Antibody variants against a DUF86 domain protein

The target is a DUF86 domain-containing protein from Chloroflexota. Its binding site spans helices and connecting loops, with nonpolar side chains lying among charged and polar ones.

Target sequence: MTRGQQIYCRDILDRIRRIESYTSGGREAFIASELSQDGVIRSLEVIGEVVKRMDLSLLAQHPDIAWSDFAGFRDVLIHQYNNVRIDLVWRFAQEDLPALKQAVTALLRHLEDAADSSGALSDG

The binder is an antibody Fv, starting from this sequence: VH: QVQLQQWGAGLLKPSETLSLTCAVYGGLVRTFSWSWIRQPPGKGLEWIGEINLLEITNYNPSLKSRVTMSVDTSKNQFSLKVSSVTAADTAVYFCARKIPLGQGPGVWGKGTTVTVSS VL: QSVLTQPPSASGTPGQRVSISCSGSSSNIGSSAVWWYQQLPGTAPKLLIFENNQRPSGVPDRFSGSKSGTSASLAISGLRSEDEADYYCAAFDKSPFMGVFGTGTKVTVL

Structure prediction before any mutation:
């Protein structure tokens, strides 16, 4: 059902927006704030759980995104928590997360276009 | 199209440290998870470990005390070290990229033959 | 040591269907997706099936996978001489937390 997949895309984008907020004060502020660090880590875990629920056919539209790695974040963070490096979490949020944001935005537009084609009764 | 090129010392004495490197072409090492797998002569495949996007490692428990994996983002490479080698570490060693849509290795290097003398 | 069990060999004549079983446990195949590799002599393994039954681009549809309970199966329909290779199943094991491979099956085309 495309409506459920649209909700998942919006949930991921909301969590990315939260990460952007938690990191907006710069690297030194982030390194000094356990609250911001935990917020980012929790948001990455939620993104991973949402990716697990997305259709493989949609994810396949963006094969340059490591979807299975995102889906595995919660499991890895639980089993390997002592090995999490905050400087790499910062780098990931700044340098790698934008590609995910772009891909999920494109997936959401794709799903919205498909829903518009099937939902001819709207007063739009 | 990701391609992997791997290298390292092929002949070692017991107790030495095995060091292998895998260079990534057509993609960025920091954006995927990477694996090392080995295959002793005439035998099956053995998973050594995986390193993810946050450089968090997960190792085969039987090897964990001797294995280190790392990433060098400036060179776009990842590597394996196995300390205190014995003849049992003789194998072809493969680097690989994790499947984007599933688990397990997807794109494989060509392999590096490592022989540990007696 | 966690390992997935496969028959050591399987054979068929050109055009036949060959099936390769892969037996695991509740901690691996029973709880995780299965993937399969083809290894031609002297080469690296090539991904053949992922997520139980999905084929990567470029893999012919005569290769198919299935999973039931703690077992999986690879089928090769329309067997060809170029299918002569070693085949490995694999899955993620939750206990211990690691990837595991099958013991391997040598397919011979008669």
């Amino acid at each position: 059902m495309t409506r459920g997949q649209q909700i998942y895309c919006r949930d991921i984008l909301d969590r990315i927006r939260r990460i952007e907020s938690y990191t907006s004060g710069g690297r030194e502020a982030f390194i000094a704030s356990e609250l911001s660090q935990d917020g980012v880590i929790r948001s990455l875990e939620v993104i991973g759980e949402v990716v697990k629920r997305m259709d493989l056919s949609l994810l396949a539209q963006h094969p340059d995104i490591a979807w299975s790695d995102f889906a595995g974040f919660r499991d890895v963070l639980i089993h390997q928590y002592n090995n999490v490096r905050i400087d790499l979490v910062w780098r990931f949020a700044q340098e790698d997360l934008p590609a995910l944001k772009q891909a999920v935005t494109a997936l959401l537009r794709h799903l919205e276009d498909a829903a518009d084609s099937s939902g001819a009764l709207s007063d739009g | 199209q990701v391609q992997l090129q791997q290298w390292g010392a092929g002949l070692l004495k017991p107790s030495e440290t095995l060091s292998l490197t895998c260079a990534v072409y057509g993609g960025l090492v920091r954006t995927f998870s990477w694996s090392w797998i080995r295959q002793p002569p005439g035998k099956g495949l053995e998973w050594i470990g995986e390193i993810n996007l946050l450089e968090i490692t997960n190792y085969n428990p039987s090897l964990k005390s001797r294995v280190t994996m790392s990433v060098d983002t400036s060179k776009n490479q990842f590597s394996l070290k196995v300390s205190s080698v014995t003849a049992a570490d003789t194998a072809v060693y493969f680097c690989a990229r994790k499947i984007p849509l599933g688990q397990g290795p997807g794109v494989w290097g060509k392999g590096t033959t490592v022989t540990v003398s007696s | 040591q966690s390992v997935l069990t496969q028959p050591p060999s399987a054979s068929g004549t050109p055009g036949q269907r060959v099936s390769i079983s892969c037996s695991g446990s509740s901690s691996n195949i029973g709880s995780s997706a299965v993937w399969w590799y083809q290894q031609l002599p002297g080469t690296a393994p090539k991904l053949l099936i992922f997520e139980n039954n999905q084929r990567p681009s470029g893999v012919p549809d005569r290769f198919s996978g299935s999973k039931s309970g703690t077992s999986a199966s690879l089928a090769i329909s329309g067997l060809r001489s170029e299918d002569e290779a070693d085949y490995y199943c694999a899955a993620f094991d939750k206990s211990p937390f690691m990837g595991v491979f099958g013991t391997g099956t040598k397919v011979t085309v008669l």

All structures and outcomes here are computed predictions, untested by experiment. Residues are numbered sequentially along each chain, without an antibody numbering scheme. Each step is compared with the reference, the best design so far, which is initially the starting Fv.

1. Heavy-chain G102, in CDR-H3, hydrogen bonds through its backbone to target S68. What does G102T do?

Result: The mutation is predicted to impair binding, so glycine stays. The hydrogen bond survives, but heavy-chain R30 loses its salt bridge to target E95. A branched side chain may suit this loop less well than flexible glycine.

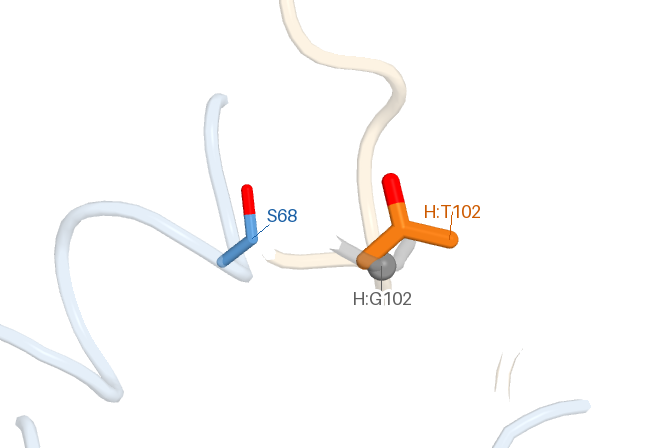
Heavy-chain G102T beside target S68, with the old side chain gray, the new one orange and the target blue. In every panel, a dashed line is a polar contact in that particular model; the text follows the consensus of the predictions, so the two can differ.

2. What if the same glycine, with its bond to target S68, becomes histidine in heavy-chain G102H?

Result: This is expected to reduce affinity sharply. Histidine only grazes target S68, and the hydrogen bond disappears. Also lost are the backbone bond from heavy-chain P100 to target W67 and salt bridges to target R85 and E95, suggesting a disturbance that spreads beyond the loop.

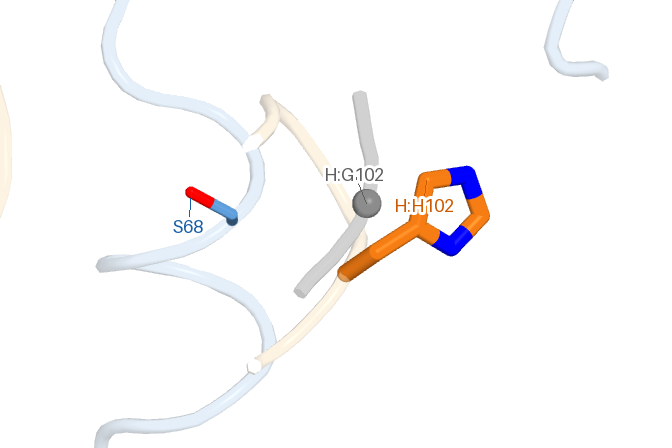
Heavy-chain G102H beside target S68.

3. Heavy-chain L53, in CDR-H2, rests against target D69, F73 and F92. How does L53R fare?

Result: Arginine is predicted to impair binding severely and is not kept. It forms salt bridges with target D69 and D96, but contact with target F73 goes, and heavy-chain K98 loses its own bridge to target D69. The new pairs probably fail to repay the cost of placing a long, charged side chain beside an aromatic patch.

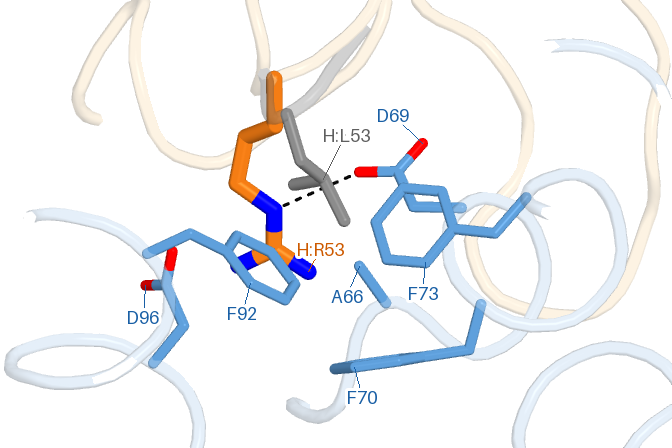
Heavy-chain L53R among target D69, F73, F92 and D96.

4. Heavy-chain G102 meets target S68 through its backbone alone. What does the aromatic ring of G102Y bring?

Result: It is expected to reduce affinity. Tyrosine reaches target L56 but gives up the bond to target S68, and heavy-chain E55 loses its bridge to target R85. With threonine, histidine and tyrosine all behind glycine, the loop seems to favor having no side chain here.

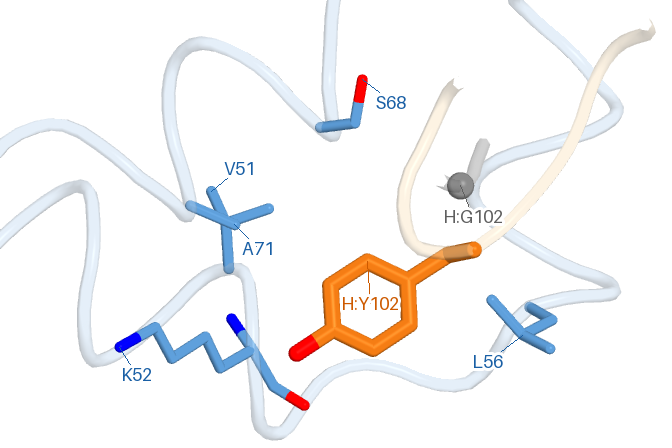
Heavy-chain G102Y near target K52, L56 and S68.

5. Heavy-chain E55 forms salt bridges with target R85 and R91 and touches target L88, while heavy-chain L101 lies against target L59, A60 and W67. What happens with E55D and L101Y together?

Result: The pair is predicted to impair binding, and the reference stands. Tyrosine keeps leucine's partners, whereas aspartate retains target L88 but neither bridge. Its shorter reach is a plausible cause, although the two mutations are not separated.

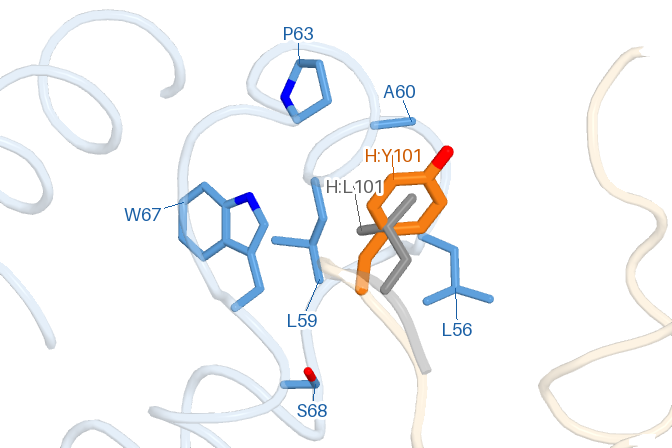
Heavy-chain L101Y near target L59, A60 and W67.

6. Heavy-chain E55 contacts both charged residues, target R85 and R91, and nonpolar target L88. What is the effect of E55I?

Result: Isoleucine is expected to reduce affinity greatly. The antibody cannot be placed reliably, so its new contacts are unknown. Together with step 5, this suggests that the position needs a negative charge long enough to reach the two arginines.

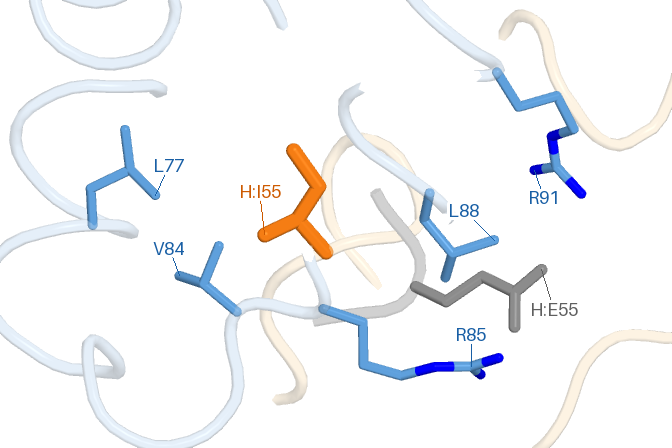
Heavy-chain E55I overlaid on the reference pose, near target R85, L88 and R91.

7. Heavy-chain N52 lightly brushes target V76, and heavy-chain L53 meets target D69, F73 and F92. How does N52R with L53Y compare?

Result: The combination is predicted to impair binding heavily, and no dependable arrangement of the complex emerges. Two larger side chains may crowd CDR-H2 against the target, but neither can be blamed individually.

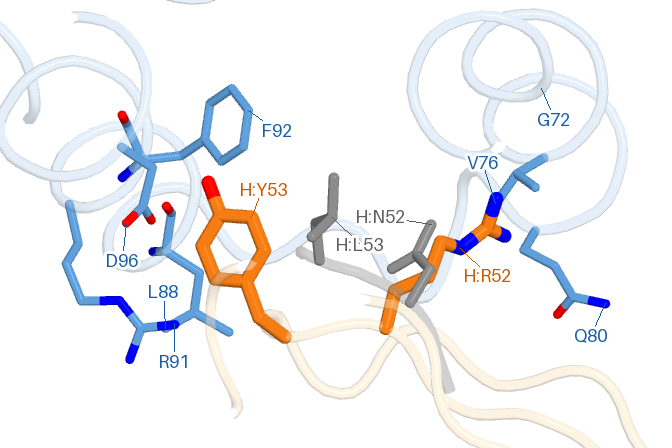
Heavy-chain N52R and L53Y overlaid on the reference pose, near target V76, Q80 and F92.

8. Heavy-chain L54 sits against target F73 and F92. What follows from L54G?

Result: Removing the side chain is expected to reduce affinity steeply, and the binding geometry becomes uncertain. Glycine probably leaves the two aromatic rings uncovered and may also loosen the loop. Leucine stays.

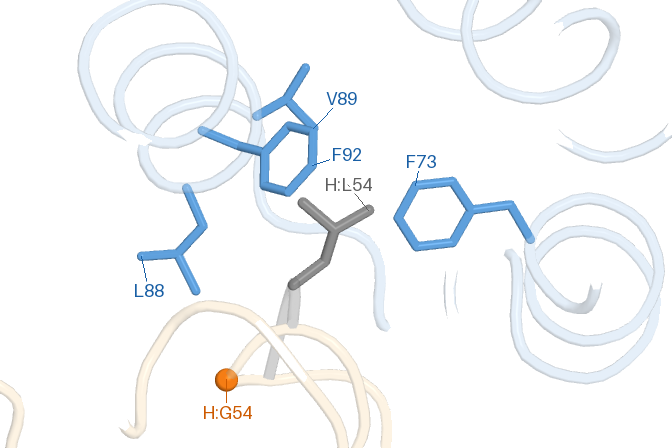
Heavy-chain L54G overlaid on the reference pose, near target F73, L88, V89 and F92.

9. Light-chain F97, in CDR-L3, makes only glancing contact with target D75 and H79. What does F97R do?

Result: Arginine is predicted to improve binding, and this variant becomes the reference. It forms a salt bridge with target D75 and lies against target H79, while the backbone of heavy-chain T57 gains a hydrogen bond to target Q80. A positive charge appears to suit this acidic spot better than a phenyl ring.

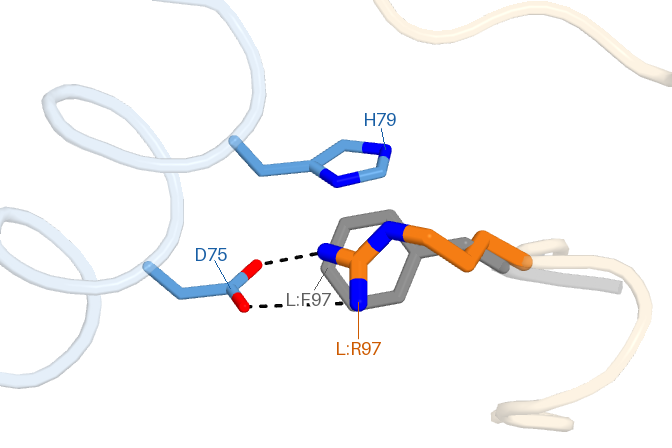
Light-chain F97R beside target D75 and H79.

10. Heavy-chain S33, in CDR-H1, hydrogen bonds to target D69 through both backbone and side chain. How does S33Y fare?

Result: It is expected to reduce affinity by a wide margin, with no trustworthy placement of the antibody. Tyrosine also has a hydroxyl, but holds it much farther out, so it probably cannot reproduce serine's close fit to the carboxylate.

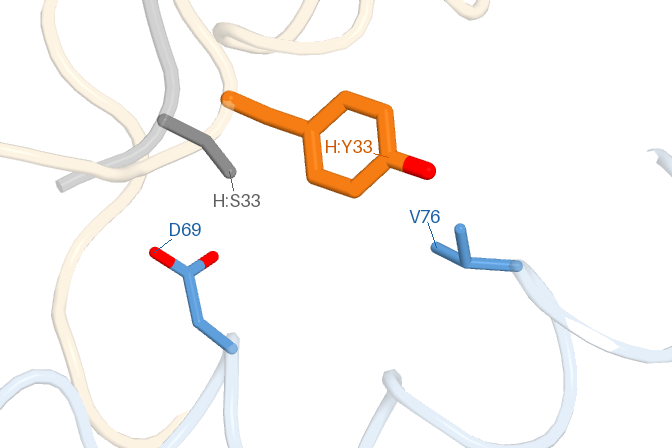
Heavy-chain S33Y near target D69 and V76.

11. Heavy-chain N58 just reaches target Q80. What changes with N58F?

Result: Phenylalanine is predicted to impair binding and is set aside. Its ring presses against target Q80, but the backbone bond from heavy-chain T57 to that glutamine is lost. Added nonpolar contact seems a poor trade at this polar spot.

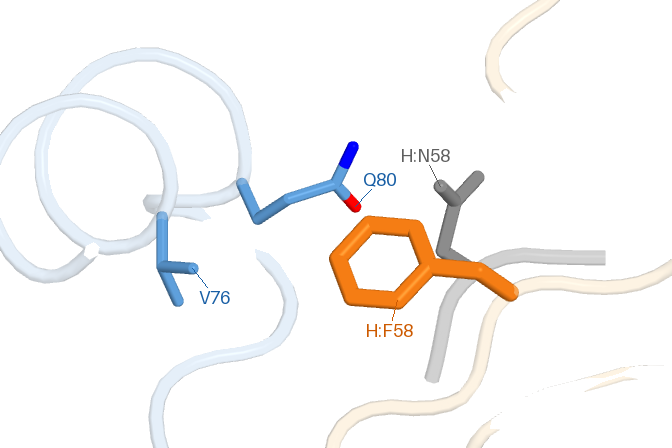
Heavy-chain N58F near target V76 and Q80.

12. In the current reference, heavy-chain L53 touches target D69, F70, F73 and F92, and heavy-chain L54 shares the last two. What comes of L53K with L54M?

Result: Together they are expected to reduce affinity drastically, leaving the complex too uncertain for contacts to be read. As in step 3, a positive charge beside the aromatic patch may be costly, though methionine could also contribute.

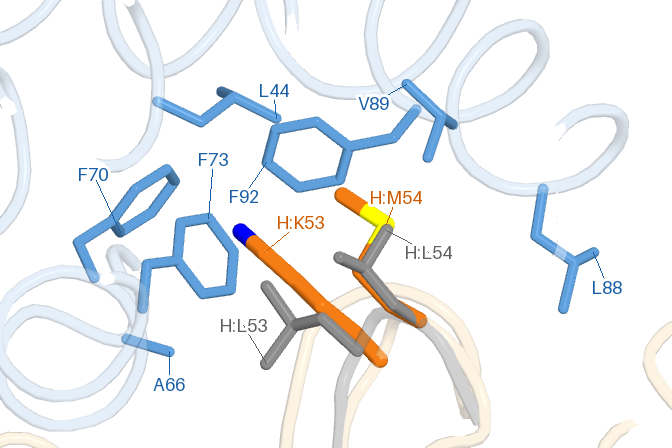
Heavy-chain L53K and L54M overlaid on the reference pose, near target F70, F73 and F92.

13. Heavy-chain I99, in CDR-H3, makes a backbone hydrogen bond to target S68. What is the effect of I99H?

Result: The mutation is expected to enhance affinity and joins light-chain F97R in the reference. Histidine keeps the backbone bond. Heavy-chain P100 gains contact with target P63 but loses one bond to target S68, and the bond from heavy-chain T57 to target Q80 also goes. These contacts do not clearly explain the gain.

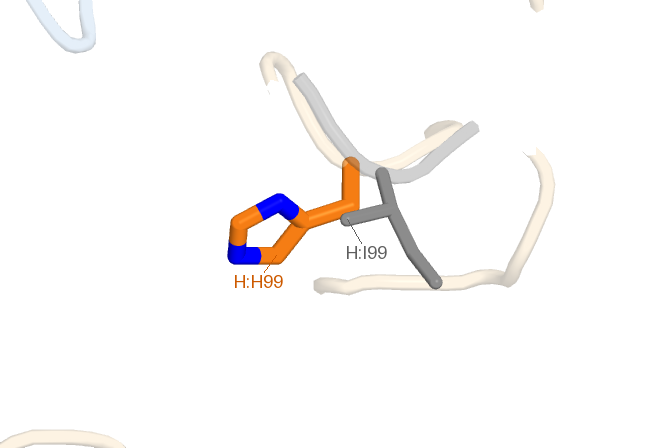
A close-up of heavy-chain I99H.

14. Heavy-chain N58 skims target Q80, while heavy-chain P100 touches target P63 and bonds backbone to backbone with target W67 and S68. How does N58H with P100Y compare?

Result: Predicted binding is essentially unchanged, and neither mutation is kept. Histidine still only skims target Q80. Tyrosine preserves the backbone bonds and adds contacts with target A60 and W67. Elsewhere the heavy-chain T57 bond returns, while contacts with target I65 and N83 are lost, so gains and losses may cancel.

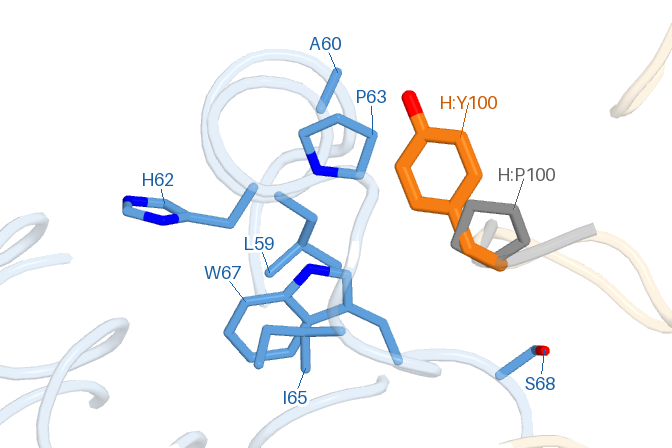
Heavy-chain P100Y near target A60, P63, W67 and S68.

15. Heavy-chain T31 makes faint contact with target A66 and D96, and heavy-chain L53 rests on target D69, F73 and F92. What do T31R and L53P do together?

Result: They are predicted to improve binding, and both enter the reference. Arginine forms a salt bridge with target D96 and a hydrogen bond to the backbone of target E95. Proline keeps contact with target D69 and F92, and heavy-chain L54 now reaches target V89. Charge pairing and a compact nonpolar ring may both help, but their shares cannot be separated.

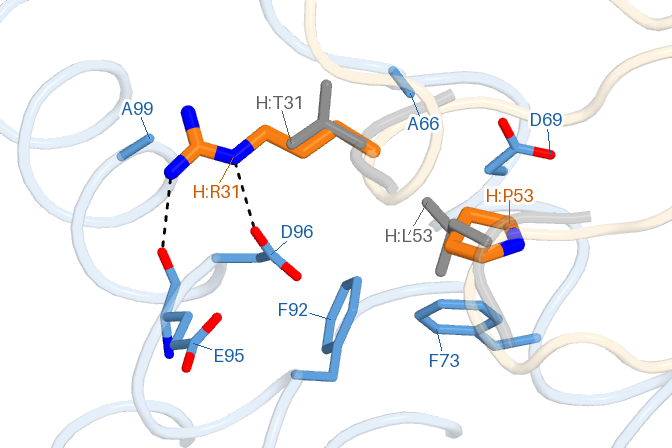
Heavy-chain T31R and L53P near target D69, F92, E95 and D96.

The best design overall carries heavy-chain T31R, L53P and I99H with light-chain F97R. Together these are expected to enhance affinity greatly over the starting Fv, and the interface is modelled with confidence.

Final sequence: VH: QVQLQQWGAGLLKPSETLSLTCAVYGGLVRRFSWSWIRQPPGKGLEWIGEINPLEITNYNPSLKSRVTMSVDTSKNQFSLKVSSVTAADTAVYFCARKHPLGQGPGVWGKGTTVTVSS VL: QSVLTQPPSASGTPGQRVSISCSGSSSNIGSSAVWWYQQLPGTAPKLLIFENNQRPSGVPDRFSGSKSGTSASLAISGLRSEDEADYYCAAFDKSPRMGVFGTGTKVTVL

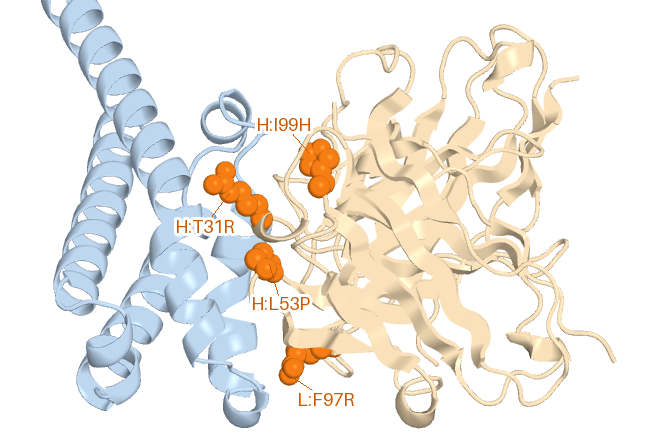
The whole final complex, with the target pale blue, the binder pale orange and side chains that differ from the start as orange spheres.

Against this target, the predictions favor a nonpolar center surrounded by matched charges. At the center, heavy-chain L54 covers target F73, V89 and F92, helped by a modest nonpolar residue, proline or leucine, at heavy-chain position 53. Around it, heavy-chain E55 pairs with target R85 and R91, heavy-chain R30 and R31 engage target E95 and D96, and light-chain R97 pairs with target D75. Target D69 is met by small, polar heavy-chain S33 and positive heavy-chain K98.

In CDR-H3, the predictions favor backbone hydrogen bonds to target W67 and S68, with histidine at heavy-chain position 99, glycine at 102, and heavy-chain L101 against target L59, A60 and W67.

Within the heavy chain, they argue against added bulk at 33 or 102, long positive side chains at 53, loss of the side chain at 54, loss of glutamate's charge or reach at 55, and phenylalanine at 58. New contacts alone do not ensure better predicted binding, particularly when they displace existing hydrogen bonds or salt bridges.